# Shaping a minibinder for D-ribose pyranase

The target is D-ribose pyranase from Thermosipho africanus.

Target sequence: MKKTGIFNSEISRVIAKLGHKDKIAIVDLGFPIPSHVERIDIVLDFGRPTFEEVLKVILKELEVEQVILAHESSKKFEQIIKENIPRVEFLKISHEELKKLTNDVVAVIRTGDVVPYSNAILVSGVIF

Starting binder sequence: MSEEEEIREMVREEFPEQAPLPPDVLRILLGEPPESDYYGPENVEEIRRLGQEILRRWREANQ

In silico complex, binder last:
């Protein structure tokens, strides 16, 4: 049994294969996931898990150099990310462009979060 | 208490991070179509199913 880290096997597998500049997405309950992209659906219930809960788990093992989010997202959503990844570079794009960019991510992790625009693409960094 | 009021109270109690509930999510839970195109059609049905399940459990706990 794993002692620490990310216990979800699908997320752990994806994190383990990411190289520099590879991307993953964490998305809310309503986000349309491209059919050809690996979907990791971890919805437990309405509103569970939240985006922040999932982000915290992923950050146990992923170095993130850039976060891409919609400029339609709330300031509260931006603050959640800043509190969890201090000094991270933000790139804000339109929600429509964010949807297009998810065609190019390694995987999309779907949360139970119902707040619109609670979506972010995490760009894998390096530890060195 | 109206179904809308029940839904709002349930959200405040069980899912405070989701409060205030987005208007289109409330519409979906009340059986109405969303007004925006933010939600994919399959996600609308899933939101409704999940939300109604939790509302049912909340009602039972508050009898």
């Amino acid at each position: 049994m794993k002692k620490t880290g990310i216990f979800n096997s699908e997320i752990s597998r994806v994190i383990a294969k990411l190289g520099h500049k590879d991307k993953i997405a964490i998305v809310d309950l309503g986000f349309p996931i491209p059919s050809h992209v690996e979907r990791i659906d971890i919805v437990l219930d309405f509103g569970r898990p939240t985006f922040e809960e999932v982000l915290k788990v992923i950050l146990k093992e992923l170095e993130v150099e850039q976060v891409i989010l919609a400029h339609e997202s709330s300031k509260k959503f931006e603050q959640i990310i800043k509190e969890n990844i201090p000094r991270v570079e933000f790139l804000k794009i339109s929600h429509e462009e964010l949807k297009k960019l998810t065609n190019d991510v390694v995987a999309v992790i779907r949360t139970g979060d119902v707040v619109p625009y609670s979506n972010a693409i995490l760009v894998s960094g390096v530890i060195f | 208490m109206s179904e809308e009021e029940e839904i709002r109270e349930m959200v405040r109690e069980e899912f405070p991070e989701q409060a205030p509930l987005p208007p289109d999510v409330l519409r979906i839970l009340l059986g109405e179509p969303p007004e925006s195109d933010y939600y994919g059609p399959e996600n609308v049905e899933e939101i409704r199913r999940l939300g109604q399940e939790i509302l049912r459990r909340w009602r039972e706990a508050n009898q």

All structures and binding effects described here are computed predictions, not laboratory measurements.

## The binder's loops and the start of helix 3

How does replacing binder tyrosine 38 with leucine compare with the starting design in affinity?

Result: The predictions match closely, and the start remains the running best. This loop tyrosine hydrogen-bonds to target Asp28, Asn119 and the Tyr117 backbone. Leucine cannot make those bonds, but the variant's placement is uncertain, so contacts do not explain the tie.

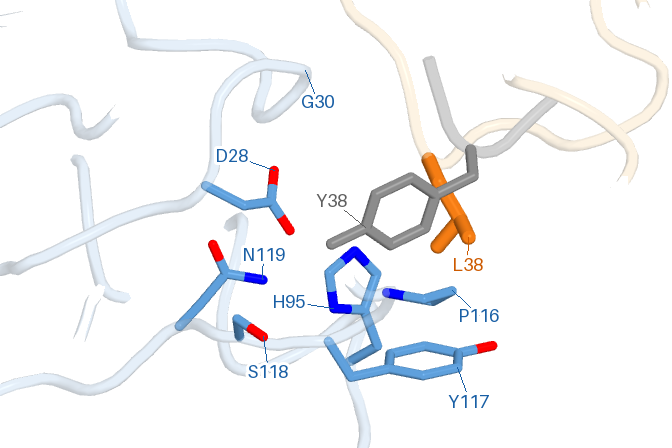
Tyrosine 38 to leucine, with the old side chain gray, the new one orange and target residues, including Asp28, Tyr117 and Asn119, blue. Dashes in these pictures mark polar contacts in a single prediction; the discussion ignores those that don't recur across predictions.

Does changing proline 22 to phenylalanine, asparagine 43 to aspartate and isoleucine 47 to valine raise binding?

Result: No, it lowers predicted binding. Originally, binder Pro22 rests on target Val114 and Pro116, binder Asn43 hydrogen-bonds to the target's Gly30 and Phe31 backbone, and binder Ile47 meets target Leu29. The variant cannot be placed reliably, and no single replacement can be blamed.

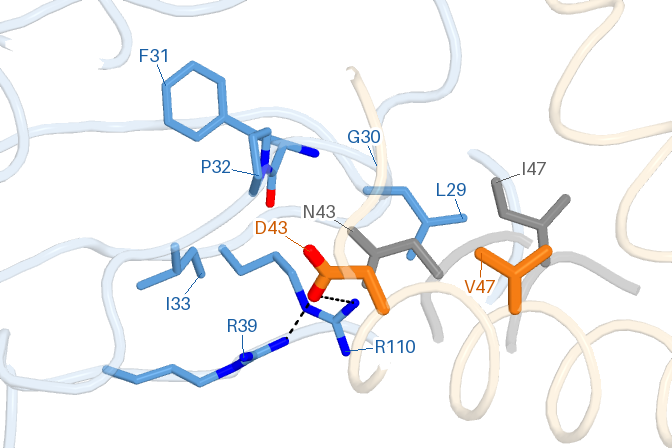
Asparagine 43 to aspartate and isoleucine 47 to valine, near target Leu29, Gly30 and Arg110.

Would changing glutamate 17 to glycine, tyrosine 38 to phenylalanine and isoleucine 54 to valine hurt binding?

Result: Yes, modelled binding suffers. Binder Glu17 only grazes the target beforehand, while the other replacements remove Tyr38's hydroxyl and shorten a side chain lying against target Asp45 and Phe46. Without a dependable new structure, the cause stays open.

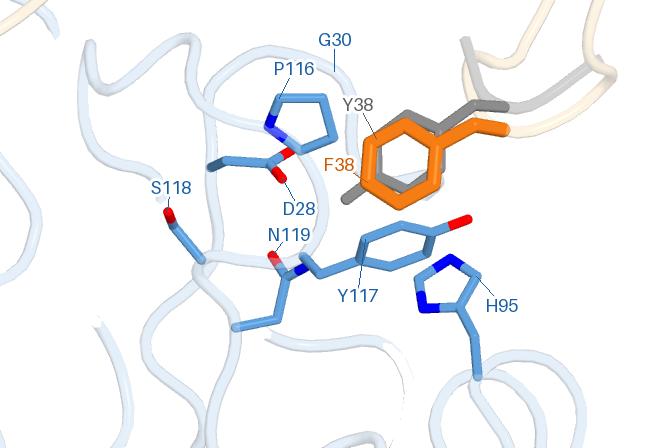
Tyrosine 38 to phenylalanine, with target Asp28, His95, Tyr117 and Asn119.

## The helices around target Phe46

How does a variant with methionine 10 to tyrosine, phenylalanine 15 to histidine and asparagine 43 to glutamate compare with the running best?

Result: It is predicted to outperform it, and all three replacements carry forward. The binder shifts, and its Tyr10 and His15 both touch target Phe46 and hydrogen-bond to target Asp45, using donor groups the old side chains lack. Binder Glu43 trades bonds to the target backbone and Arg110 for a hydrogen bond to target His95 and a salt bridge with Lys99. The credit cannot be divided.

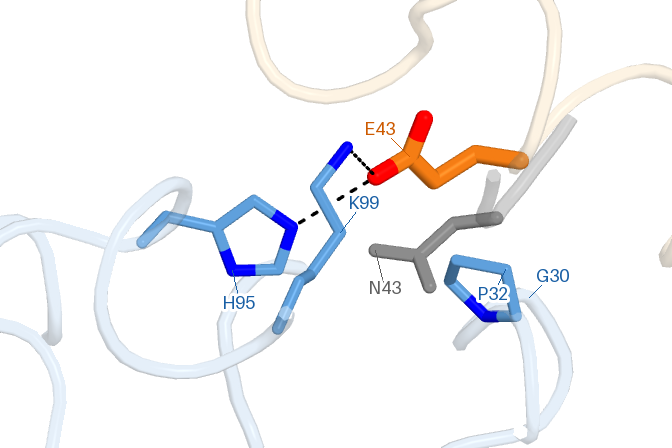
Asparagine 43 to glutamate near target His95 and Lys99, with the old binder laid onto the new pose.

Does replacing glycine 51 with methionine strengthen binding?

Result: No, computed binding weakens. Methionine reaches from helix 3 onto target Phe46, which glycine hardly meets, but the binder moves and its Tyr10 loses target Asp45 and Phe46. The added bulk may displace more useful contacts.

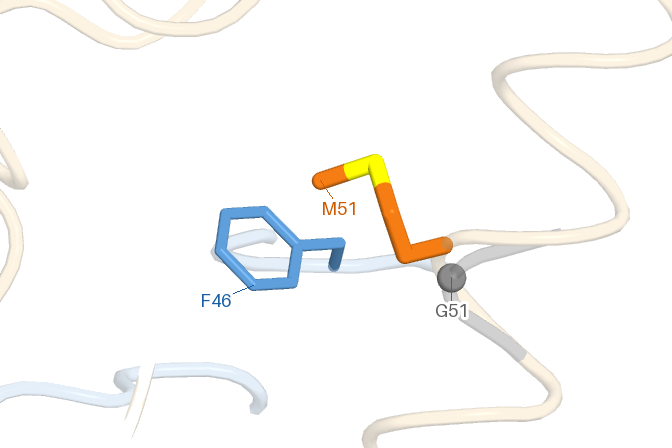
Glycine 51 to methionine beside target Phe46, with the old binder overlaid on the new pose.

Before ordering isoleucine 54 to alanine, should we expect it to hurt binding?

Result: No, it helps greatly in the prediction and joins the running best. Alanine only brushes target Asp45 and Phe46, where isoleucine presses against them. The binder resettles, its Glu14 gaining a backbone hydrogen bond to target Arg48 and its His15 bonding to the target Phe46 backbone, although its Tyr10 loses the bond to target Asp45. A smaller side chain probably allows a better overall fit.

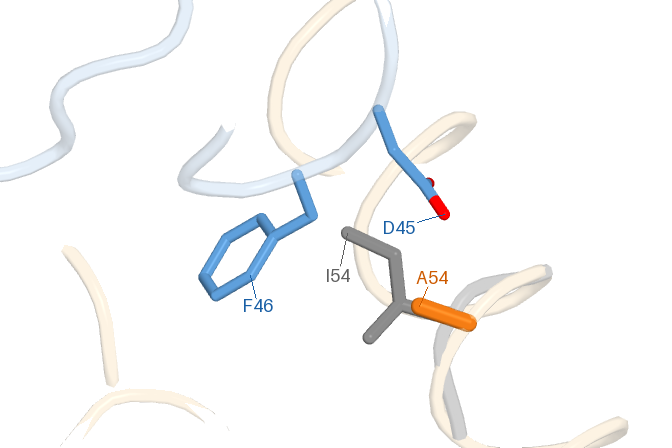
Isoleucine 54 to alanine beside target Asp45 and Phe46, with the old binder overlaid on the new pose.

## The loop near target Gly30 and Pro32

How does glycine 40 to aspartate measure up against the running best?

Result: It falls far short in predicted affinity. Glycine has no consistent target contact, whereas aspartate touches target Pro32 and forms a backbone hydrogen bond with Gly30. Meanwhile, binder Tyr38 loses target Gly30 and binder Glu43 loses target Pro32. The loop may depend on glycine's backbone freedom.

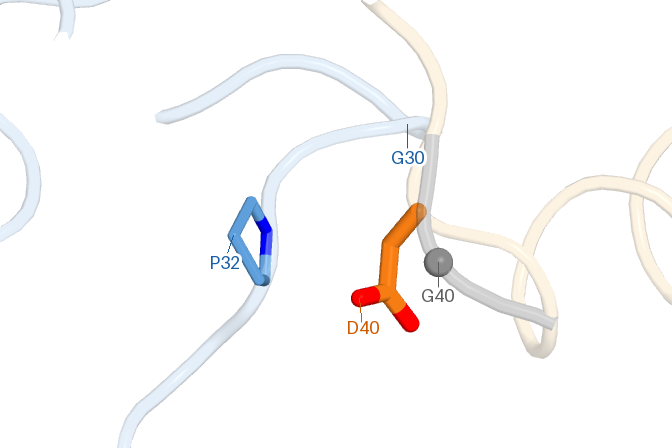
Glycine 40 to aspartate, with target Gly30 and Pro32.

Does pairing glutamate 35 to lysine with glycine 40 to aspartate raise binding?

Result: No, modelled binding drops sharply. Binder position 35 makes no lasting contact either way, and Asp40 only skims target Pro32, which binder Glu43 again loses. Aspartate is the likelier cause, given its effect alone.

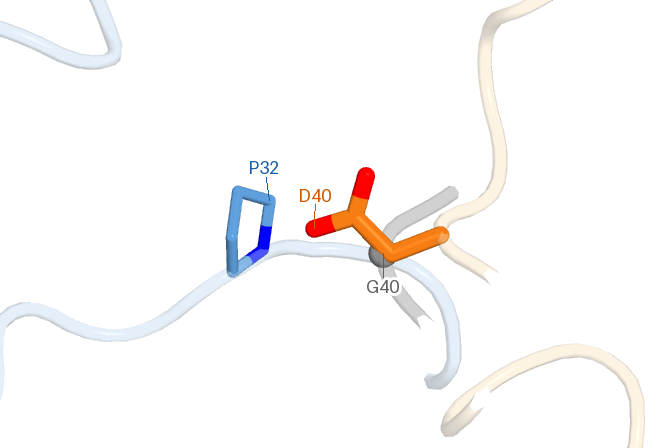
Glycine 40 to aspartate beside target Pro32.

## Side chains facing target Val114 and Leu29

Is there a cost to changing glutamate 17 to methionine, glutamine 18 to alanine and glutamate 43 to methionine?

Result: Yes, predicted binding suffers badly. Binder Gln18 hydrogen-bonds to the target backbone at Gly47 and Val114, which alanine's side chain cannot do. Binder Met17 swaps target Thr50 and Lys76 for Glu53, while binder Met43 keeps target Gly30 but loses Phe31 and Pro32. Any of these losses could contribute.

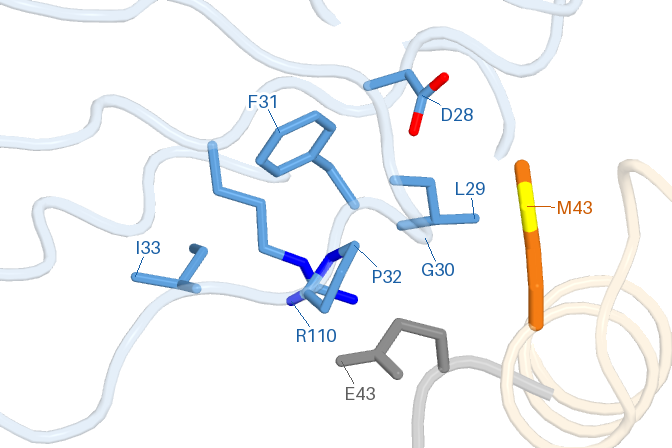
Glutamate 43 to methionine, near target Gly30, Phe31 and Pro32.

Where does a variant with isoleucine 47 to leucine and leucine 50 to alanine stand against the running best?

Result: Its computed affinity is far lower. Both original helix 3 residues lie against target Leu29, and binder Leu50 also covers target Phe46. Thinning this hydrophobic patch is a plausible cause, though the variant's position is too uncertain to confirm it.

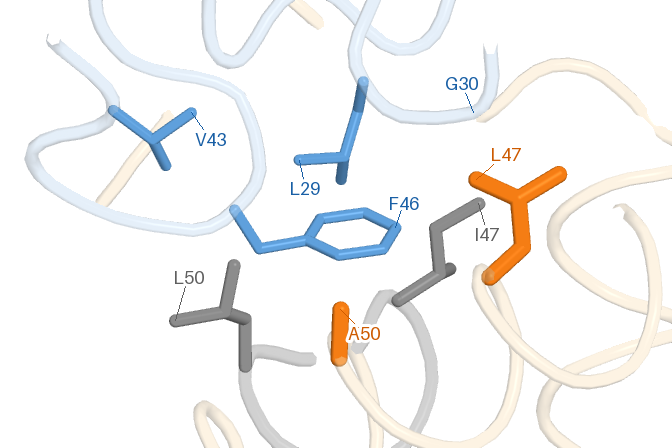
Isoleucine 47 to leucine and leucine 50 to alanine, with target Leu29, Val43 and Phe46.

Does tyrosine 39 to phenylalanine improve binding?

Result: No, it lowers expected binding. The loop's ring still touches target Gly30 and adds Pro116, while binder Val25 gains target Val114. These contacts do not explain why losing the hydroxyl is costly.

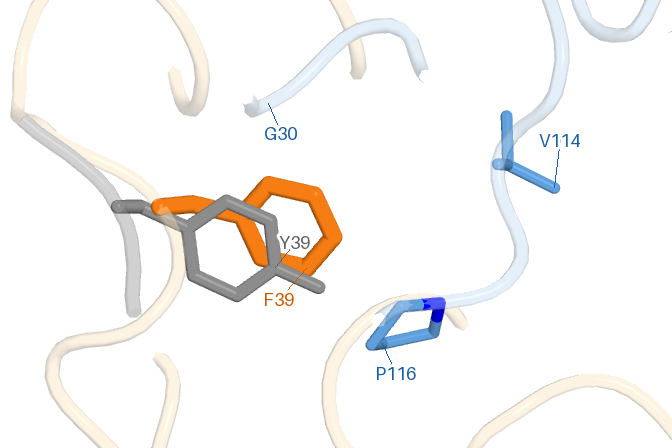
Tyrosine 39 to phenylalanine, with target Gly30, Val114 and Pro116.

## The loop after helix 1

Would glutamate 17 to arginine harm binding?

Result: Yes, the predicted loss is large. Arginine keeps the backbone hydrogen bond to target Lys76 and gains a salt bridge with target Glu52, but leaves Thr50. With target Arg48 and Lys76 nearby, this position may prefer a negative charge.

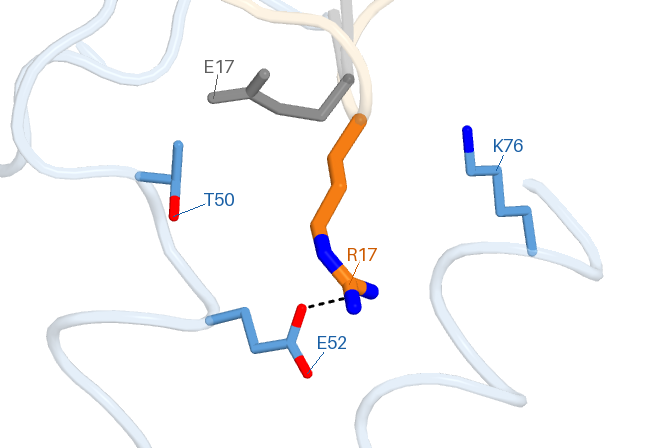
Glutamate 17 to arginine, with target Thr50, Glu52 and Lys76.

How does glutamine 18 to asparagine compare with the running best?

Result: It falls short in modelled affinity. Glutamine bonds to the target's Gly47 and Val114 backbone, whereas asparagine merely grazes target Asp113, Val114 and Val115. The amide is the same but sits on a chain one carbon shorter, suggesting that reach matters.

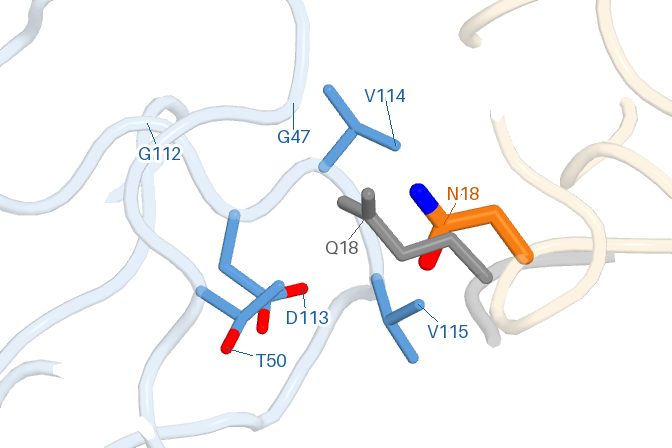
Glutamine 18 to asparagine, near target Gly47, Asp113 and Val114.

Does combining glutamine 18 to serine, tyrosine 38 to histidine and alanine 54 to isoleucine raise binding?

Result: No, predicted binding falls. Binder Ser18 makes no stable contact, and His38 keeps target Pro116 and Tyr117 but lacks tyrosine's hydrogen bonds. Binder Ile54 again presses on target Asp45 and Phe46, and the binder shifts, losing the backbone bonds gained with alanine. Each replacement may contribute.

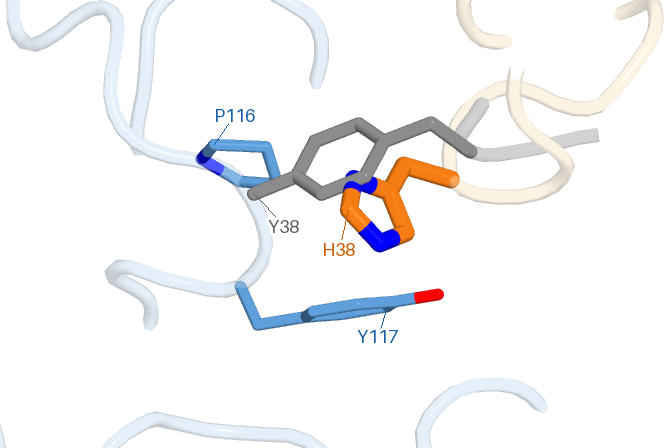
Tyrosine 38 to histidine beside target Pro116 and Tyr117, with the old binder overlaid on the new pose.

## Helix 3 and the surroundings of target Phe46

Before ordering glutamate 46 to tryptophan with alanine 54 to lysine, should we expect weaker binding?

Result: Yes, computed binding is much weaker. Tryptophan spreads over target Leu29, Asp41, Val43 and Arg110 but gives up the salt bridge to Arg110. Lysine pairs with target Asp45 while binder Arg57 loses that partner, so the new bridge seems only to replace an old one. The two effects cannot be separated.

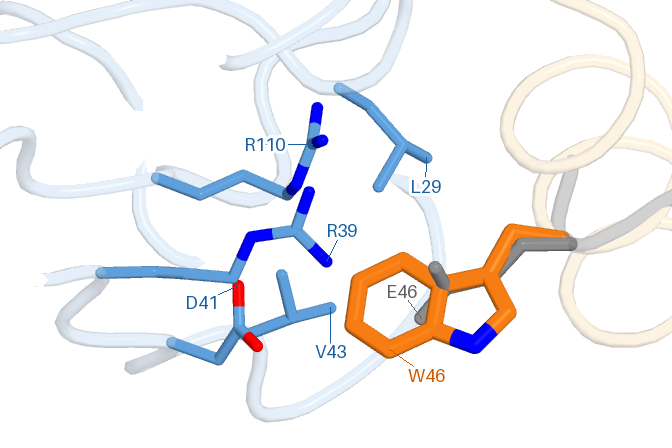
Glutamate 46 to tryptophan, with target Leu29, Asp41, Val43 and Arg110.

How does serine 2 to threonine with leucine 21 to valine fare against the running best?

Result: It outperforms it in the prediction, and both replacements carry forward. Binder position 2 has no persistent target contact either way, and Val21 loses leucine's faint touch on target Phe46. The contacts neither explain the gain nor show which replacement supplies it.

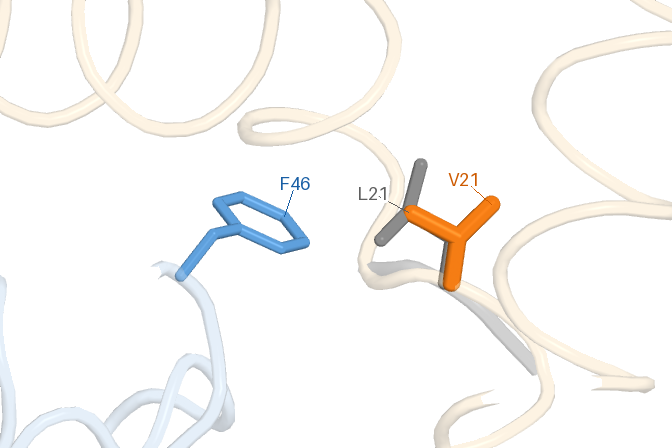
Leucine 21 to valine, with target Phe46.

Does changing valine 11 to leucine and proline 22 to lysine increase binding?

Result: No, expected binding falls steeply. Binder Val11, in helix 1, scarcely reaches target Phe46, while binder Pro22 lies against target Val114, Val115 and Pro116. A flexible, charged lysine may suit that nonpolar stretch poorly, but the replacements come together and the new arrangement is uncertain.

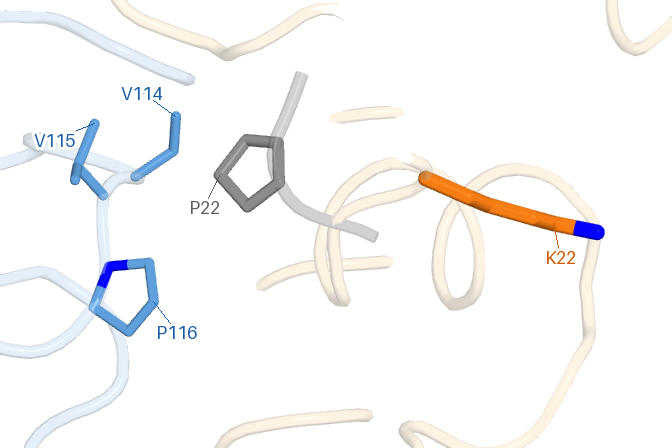
Proline 22 to lysine near target Val114, Val115 and Pro116, with the variant laid onto the earlier design's pose.

Would alanine 54 to glutamate hurt binding?

Result: Yes, predicted binding suffers greatly. Where alanine makes only glancing contact, glutamate forms a salt bridge with target Arg48 but brings negative charge close to target Asp45. Binder His15 loses its packing against target Gly47, and binder Gln18 its hydrogen bond there. Both repulsion and bulk probably count against it.

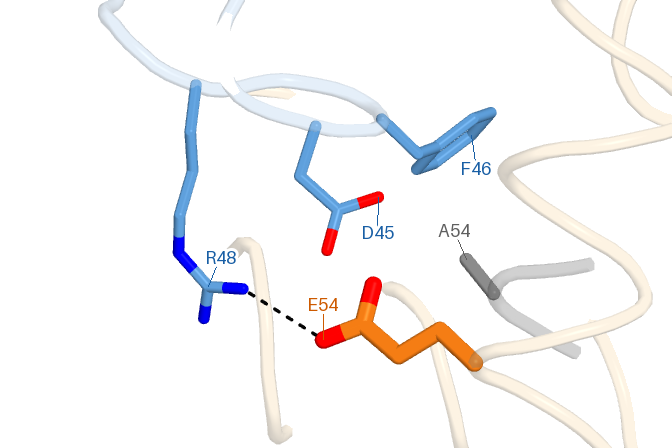
Alanine 54 to glutamate, with target Asp45, Phe46 and Arg48.

## The whole interface

The overall best design is predicted to bind far better than the start. It carries serine 2 to threonine, methionine 10 to tyrosine, phenylalanine 15 to histidine, leucine 21 to valine, asparagine 43 to glutamate and isoleucine 54 to alanine.

Final binder sequence: MTEEEEIREYVREEHPEQAPVPPDVLRILLGEPPESDYYGPEEVEEIRRLGQEALRRWREANQ

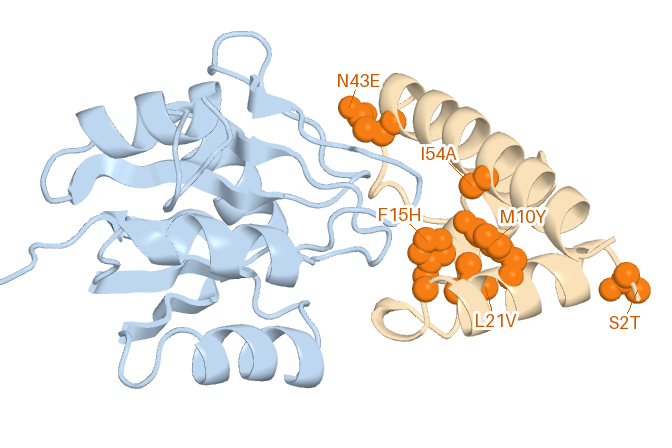
The final complex, with the target pale blue, the binder pale orange and side chains that differ from the start as orange spheres.

The predictions favor a binder that surrounds target Phe46 with rings and hydrophobic side chains, here its Tyr10, His15, Val25, Leu29 and Leu50. Binder positions 51 and 54 do best small, apparently leaving room for a close fit. Nonpolar binder Ile47 and Leu50 cover target Leu29, and binder Pro22 suits the target's Val114 to Pro116 stretch.

Around that core, the favored polar groups reach the target backbone: binder His15 at target Phe46, a full-length glutamine at binder position 18 for target Gly47 and Val114, and binder Tyr38 at target Tyr117, although leucine's tie leaves that tyrosine's necessity in doubt. Binder Glu17, Glu46 and Arg57 complement target Arg48, Arg110 and Asp45, respectively.

The predictions argue against bulk at binder positions 51 and 54, arginine at 17, a shorter side chain at 18, phenylalanine at 39 and aspartate at 40. A new contact or salt bridge often comes with weaker predicted binding here, so each is best weighed against the contacts it displaces.